Target, a prolyl 4-hydroxylase alpha subunit Fe(2+) 2OG dioxygenase domain-containing protein from an unclassified Variovorax: MAGAAARRARATEFAWGAIQGQIVLPDEVAGAAREAGALAYAQAEAEEFCAESVVWLPDAAWMRLCEPLFPAGALLELGFVRTPGQRSRVYSTHGTDAHEDDEGSVFVLVLANDGLTFKQGRQSHRTAPGQWFVFNDRQTHLVKETARSSSYVFWHVPLSRM

Starting design, an 84-residue minibinder: KPKNKLRRILAHAASNPSKKGLEKLGKVLIEMREAAKEGELSEKEIKFYKKAVEEFKEIIKEGFKDGNISKEDAKEFMKVAKEL

The two are predicted to dock like this:
């Protein structure tokens, strides 16, 4: 029998950064992400200065590959919708400092990960390709290199809370 | 340190040009300029800074073309870029 405590537990704050689901990535997406991440890392290494950085992957094909994967139903159940008029993007990161941003709620689907860990609050995960989460970018977060590796490639979609 | 955050802020501004993103980019580029004046940047860091200033100008133009920033804001951002 669920009591008042169980109802309060359902009303607790959203668990920012916790893995919320898994999508089976099409081979085309997974392969393209690994290749793009490796190329972005190789270029950052050649530039030396920016090895610990975020790189935008501007190829319009990323939107064609990623948009069919958006789990709108699951996100609505969690209380989120896409922010109208905001572009989604694919980035590659080779690690970041702890920082804050200003978009708010962000959906992340990891397309490739070669040894890096997402961290926000108590959440810490070496996010597997196909796993997705929603984090609050206004709270401190980072992607940390945990092994000698190249990249964490992810699709980033701004959300609004209902 | 401004060099640690520049590439991230540049990536965010380039991928979604907006007034707020351009303001953040302009501020970090000014910090880089001041670091350069104080002799705190290596030759490679100065080279990247100069590249980032040129990218800033292009992002301003794209933001205006896309209707994401006003003509007045684009002029102000371009004035900042030319002083860098």
């Amino acid at each position: 029998m669920a009591g008042a405590a169980a109802r309060r537990a359902r009303a607790t704050e959203f668990a920012w950064g916790a893995i919320q689901g898994q999508i089976v990535l099409p081979d085309e997406v997974a392969g393209a992400a690994r290749e793009a991440g490796a190329l972005a890392y190789a270029q950052a290494e050649a530039e030396e200065f920016c090895a610990e950085s975020v790189v935008w992957l501007p190829d319009a094909a990323w939107m064609r590959l990623c948009e069919p994967l958006f789990p709108a139903g699951a996100l609505l159940e969690l209380g989120f919708v896409r922010t109208p008029g905001q572009r989604s993007r694919v980035y590659s990161t080779h690690g970041t400092d702890a920082h804050e941003d200003d978009e708010g709620s962000v959906f992340v689907l990891v397309l490739a990960n070669d040894g890096l860990t997402f961290k926000q609050g108590r959440q810490s995960h070496r996010t597997a390709p196909g796993q997705w989460f929603v984090f609050n970018d206004r709270q401190t977060h980072l992607v940390k290199e945990t092994a000698r590796s190249s990249s964490y490639v992810f699709w980033h979609v701004p959300l609004s809370r209902m | 340190k401004p060099k640690n955050k520049l590439r991230r802020i540049l990536a965010h501004a380039a991928s979604n040009p907006s007034k707020k993103g351009l303001e953040k980019l302009g501020k970090v580029l000014i910090e880089m300029r001041e670091a350069a004046k104080e002799g705190e940047l290596s030759e490679k860091e100065i080279k990247f800074y100069k590249k980032a200033v040129e990218e800033f100008k292009e992002i301003i133009k794209e933001g205006f073309k896309d209707g994401n920033i006003s003509k007045e804001d684009a002029k102000e951002f371009m004035k900042v870029a030319k002083e860098l």

The site on the target ran from a helix bearing Glu47, through a loop, to the strand from Ser53 to Trp56. It also took in strand residues Arg89 and Tyr91 and an acidic loop carrying Asp101 and Asp102. The binder met it with helix 1, the following loop, and parts of helices 2 and 3. All structures and binding outcomes here were computed, and none was tested experimentally.

## Candidate 1

After Asn16Tyr + Lys47Glu, the binder showed a large predicted loss in affinity relative to the starting design. Asn16, in the binder's loop, had hydrogen-bonded to target Gln86 and rested against Arg89, while Lys47 in helix 3 had no steady contact. The variant could not be placed reliably. A bulky ring or the charge reversal could have been responsible.

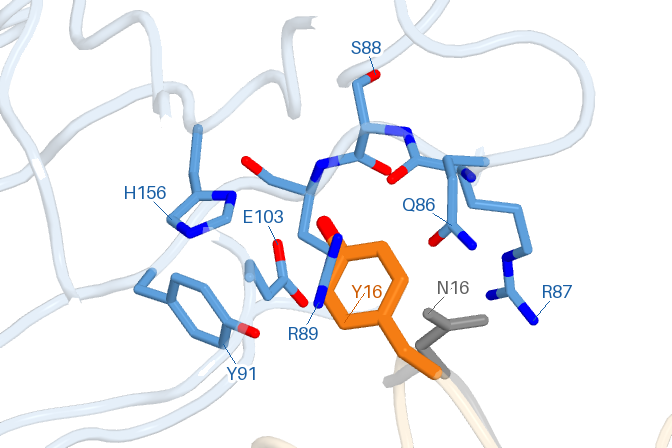
Asn16Tyr laid onto the earlier pose near Gln86 and Arg89, with the old side chain gray, the new one orange and target residues blue. Only one of the repeated predictions is pictured each time, with dashes for its possible hydrogen bonds; only those that persist from model to model count as bonds in the text.

## Candidate 2

The Arg8Met variant was predicted to bind far less avidly than the starting design. From helix 1, Arg8 had lain against target Val54 and His99 and formed a salt bridge with Asp101. With methionine, no dependable pose emerged, suggesting that a long side chain without arginine's charged tip was not enough.

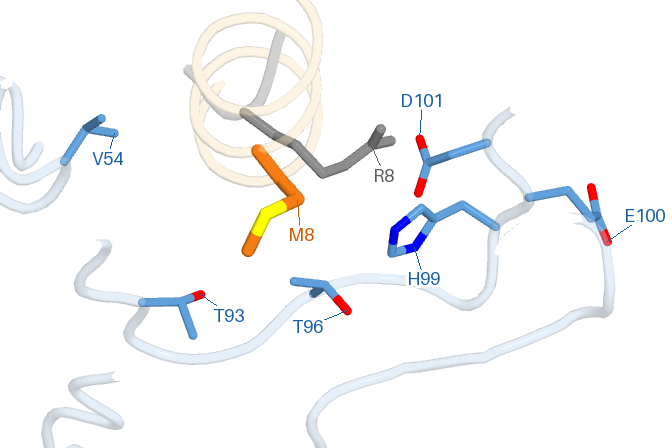
Arg8Met beside target Val54, His99 and Asp101.

## Candidate 3

The swap was Lys5Ser, and the computed outcome was an improvement. Lys5 in helix 1 had made no steady contact, and serine only grazed target Glu52. Binder Phe48 gained contact with target Glu47. These small changes did not clearly explain the gain. This became the working design.

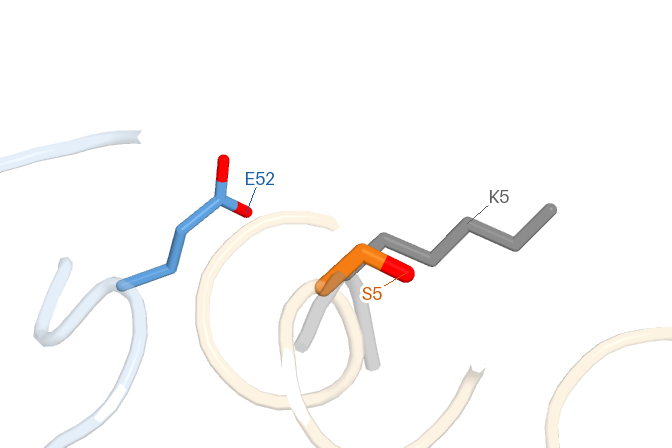
Lys5Ser beside target Glu52.

## Candidate 4

With Glu45Ala + Phe48Tyr in place, the binder fell far short of the working design in the predictions. Both helix 3 residues had leaned on target Phe49, and Phe48 also on Glu47. The variant had no reliable pose. Shortening one side chain or adding a hydroxyl to the other may have disturbed this patch.

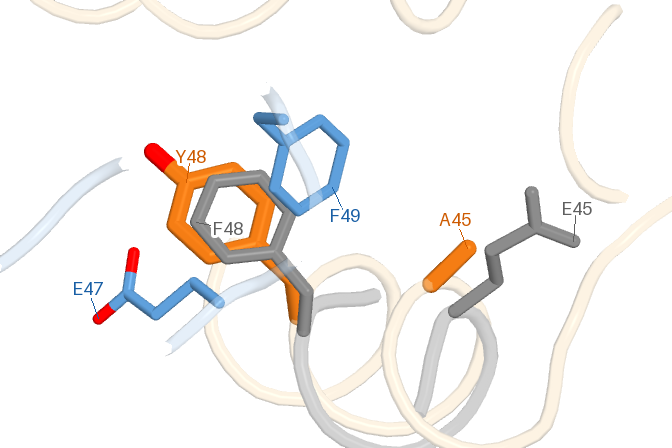
Glu45Ala + Phe48Tyr beside target Glu47 and Phe49.

## Candidate 5

After Arg7Pro + Asn16Met, predicted affinity dropped below that of the working design. Arg7 in helix 1 had formed a salt bridge with target Glu47, hydrogen-bonded to the Phe49 backbone and touched Ala44 and Ser53. Proline met only Cys50 and Glu52, while Met16 traded the Gln86 hydrogen bond for contact with Arg87. Binder Lys3 and Leu6 also left target Phe49. New polar contacts from binder Asn4 and Lys24 apparently did not compensate.

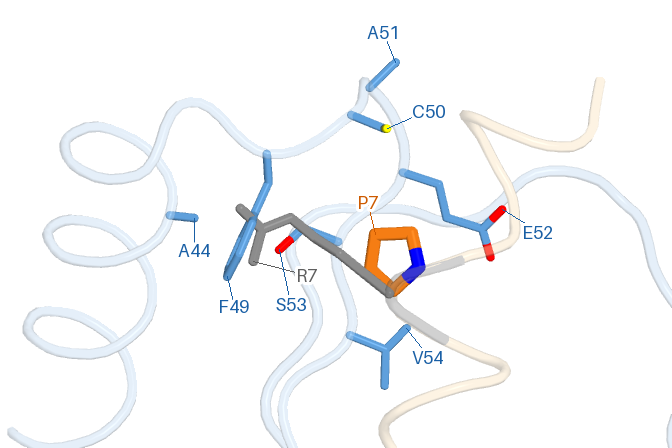
Arg7Pro near target Ala44, Phe49, Cys50 and Glu52.

## Candidate 6

The Arg8Tyr + Glu45Arg variant was expected to bind much more weakly than the working design. Arg8 had been bridging two target carboxylates, Glu52 and Asp101, which neutral tyrosine could not do ionically. The other swap reversed a charge next to target Phe49. The variant's placement was uncertain, and either swap may have contributed.

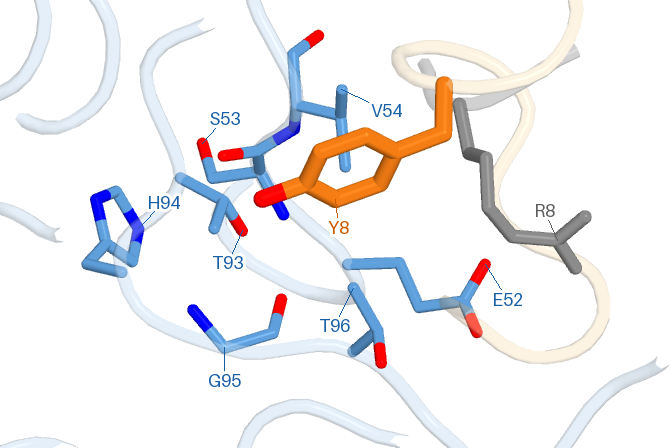
Arg8Tyr laid onto the earlier pose near target Glu52, Val54 and Thr96.

## Candidate 7

The swaps were Arg8Ala + Lys24Arg, and the modelled outcome was a steep decline. Alanine removed nearly all of Arg8's reach along with its charge. Lys24 in helix 2 had only brushed target Glu100 and Asp101, and arginine kept it positive. No trustworthy pose remained, more plausibly because of the change at position 8.

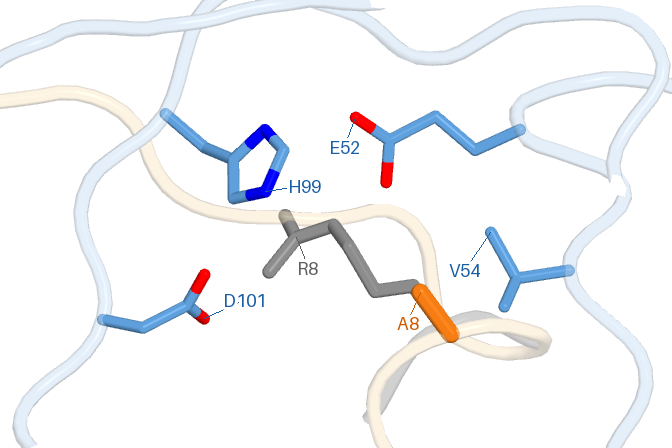
Arg8Ala laid onto the earlier pose near target Glu52, Val54, His99 and Asp101.

## Candidate 8

With Ser5Arg + Phe48His in place, the binder was predicted to underperform the working design badly. Arg5 merely skimmed target Glu52, as serine had. His48 kept both of phenylalanine's partners and added a hydrogen bond to the target's Glu47 backbone, but binder Leu6 and Glu45 lost contact with target Phe49. A more polar ring may have loosened that cluster, though Arg5 could have shared the blame.

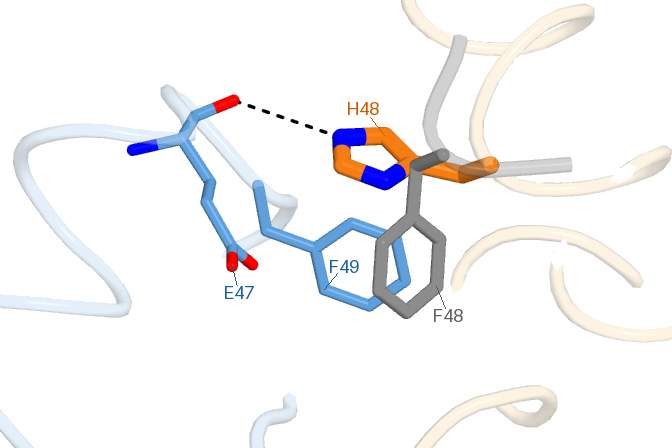
Phe48His beside target Glu47 and Phe49.

## Candidate 9

After Ala14Val, the binder showed a computed loss in affinity against the working design. Both alanine and valine sat against target Trp56, so the contacts offered no explanation. Valine branches close to the backbone, which may have suited helix 1 poorly.

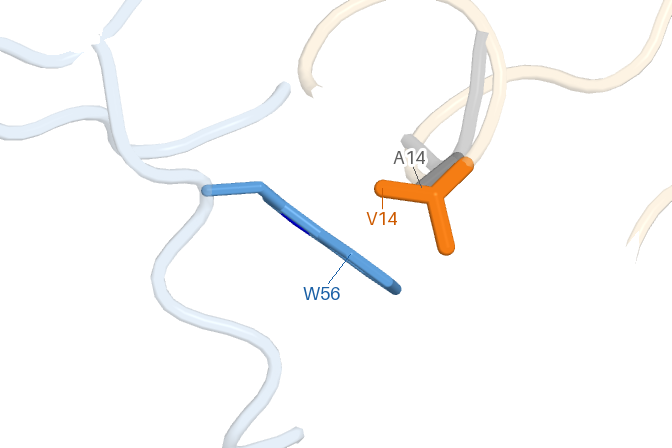
Ala14Val beside target Trp56.

## Candidate 10

The Arg7Lys + Arg8Lys variant was predicted to bind far less tightly than the working design. The arginines had paired with target Glu47, Glu52 and Asp101. The lysines preserved both charges, yet the complex could not be modelled with confidence. At least one position probably needed arginine's reach or its flat, multiply hydrogen-bonding guanidinium group.

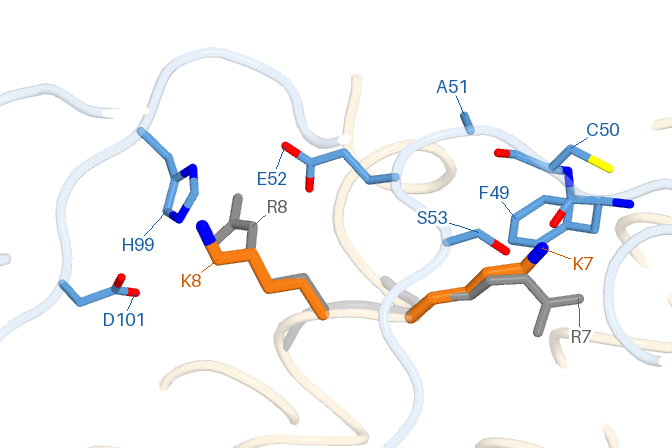
Arg7Lys + Arg8Lys laid onto the earlier pose near target Phe49, Glu52 and Asp101.

## Candidate 11

The swaps were Arg7Val + Arg8Asn, and predicted binding declined sharply. Two short, neutral side chains replaced the residues that had linked helix 1 to the target's acidic groups. The variant found no convincing pose, consistent with the loss of those salt bridges.

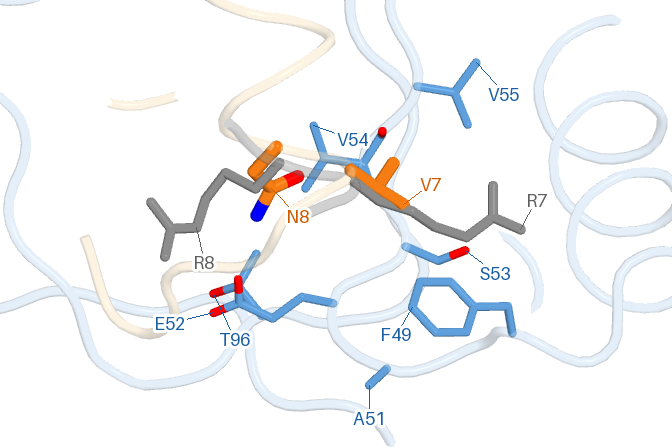
Arg7Val + Arg8Asn laid onto the earlier pose near target Phe49, Glu52 and Val54.

## Candidate 12

With Ala14Gln + Ser15Gly in place, the binder appeared in the models to outbind the working design. Gln14 kept the contact with target Trp56. Ser15 had hydrogen-bonded to Tyr91 and, through a backbone contact, to Arg87, whereas glycine only brushed these residues. Binder Pro17 gained contact with Arg87, and Lys3 left target Phe49. Glycine may have let the end of helix 1 settle differently, but neither swap was tested alone. Both were carried forward.

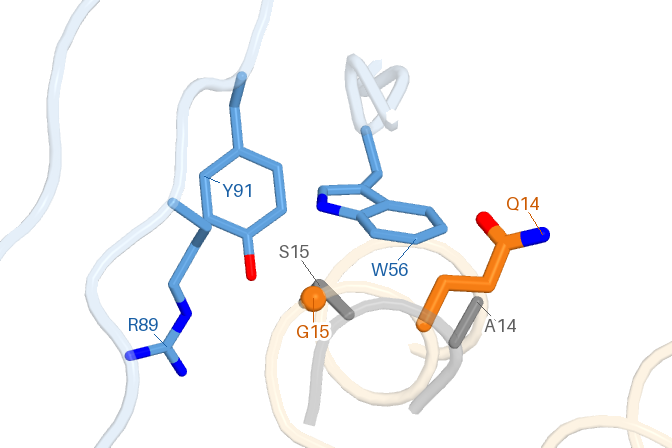
Ala14Gln + Ser15Gly beside target Trp56, Arg89 and Tyr91.

## Candidate 13

After Arg7Pro + Leu10Arg, expected affinity fell far below that of the working design. Proline removed the salt bridge to target Glu47 and a backbone hydrogen-bond donor in helix 1. Leu10 had no steady target contact and may have supported the binder's own fold. The pose became unreliable. Since proline had retained a pose in candidate 5, Arg10 may have added to the damage.

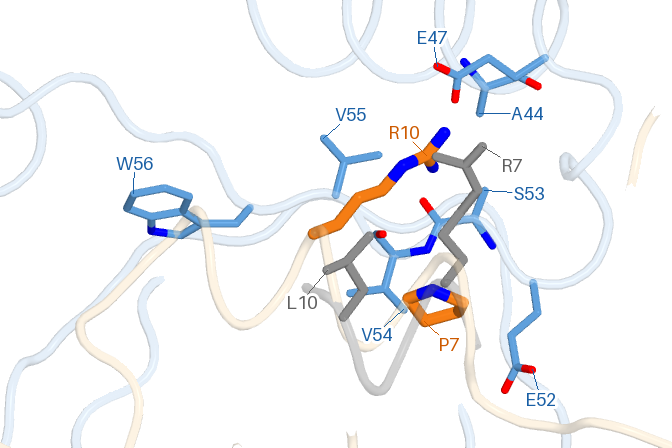
Arg7Pro + Leu10Arg laid onto the earlier pose near target Glu47, Ser53 and Trp56.

## Candidate 14

The His12Gln + Lys20Ser variant was predicted to bind more avidly than the working design. His12 in helix 1 had engaged target Tyr91, whereas glutamine hydrogen-bonded to Asp101. In helix 2, Ser20 hydrogen-bonded to Asp102, which lysine had by then simply rested against. Binder Lys24 regained a salt bridge with Asp102, and Arg7 exchanged contact with target Phe49 for Ala44. A firmer polar hold on the acidic loop plausibly explained the gain, and both swaps were kept.

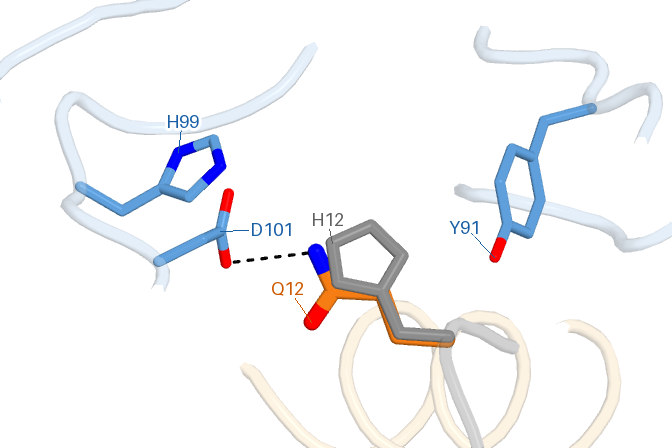
His12Gln near target Tyr91, His99 and Asp101.

## Candidate 15

The swaps were Ala11Met + Gln12Asn, and the computed outcome was a large decline. Ala11 in helix 1 had nestled among target Val54, Val55 and Tyr91, where methionine may not have fitted. Asparagine, one carbon shorter than glutamine, may have fallen short of Asp101. With no dependable pose, the two explanations could not be separated.

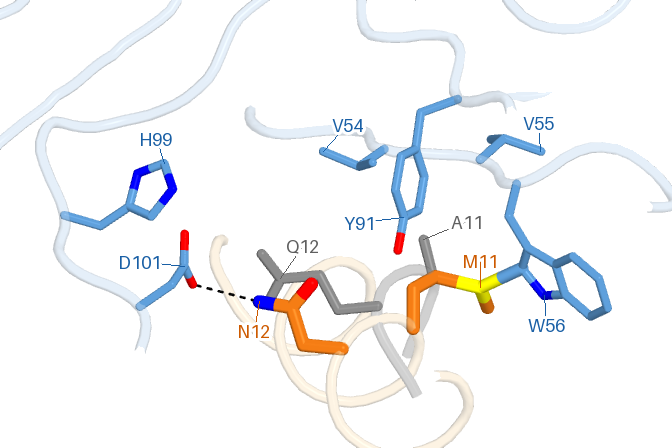
Ala11Met + Gln12Asn laid onto the earlier pose near target Val54, Val55, Tyr91 and Asp101.

## The final design

Candidate 14 was the best overall, with a confidently modelled interface and far better predicted binding than the start. It carried Lys5Ser + His12Gln + Ala14Gln + Ser15Gly + Lys20Ser.

Final sequence: KPKNSLRRILAQAQGNPSKSGLEKLGKVLIEMREAAKEGELSEKEIKFYKKAVEEFKEIIKEGFKDGNISKEDAKEFMKVAKEL

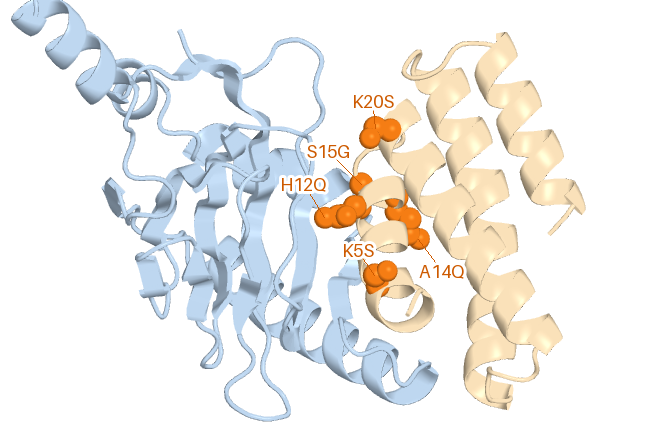
The final complex, with the target pale blue, the binder pale orange and side chains that differ from the start as orange spheres.

## What the target wanted

The predictions favored two arginines on helix 1: Arg8 between target Glu52 and Asp101, and Arg7 paired with Glu47. Every candidate that replaced either fared worse, even the double lysine, although only Arg8 was tested alone. Beside them, the best design kept a small Ala11 against target Val54, Val55 and Tyr91.

At the acidic loop, the models favored hydrogen-bond donors and positive charge, with binder Gln12 meeting Asp101, and Ser20 and Lys24 meeting Asp102. Binder Gln14 against target Trp56 did well together with Gly15, and serine beat lysine at position 5. Asn16 reached target Arg89 and Glu103. Helix 3 completed the interface, with Phe48 and Lys51 at target Glu47, and Asp66 paired with target Arg87.

The predictions argued against replacing Arg8 or putting valine at position 14. On the weaker evidence of paired swaps, they also disfavored proline at 7, arginine at 10, bulk at 11 or 16, a shorter amide at 12, and more polar rings at 48.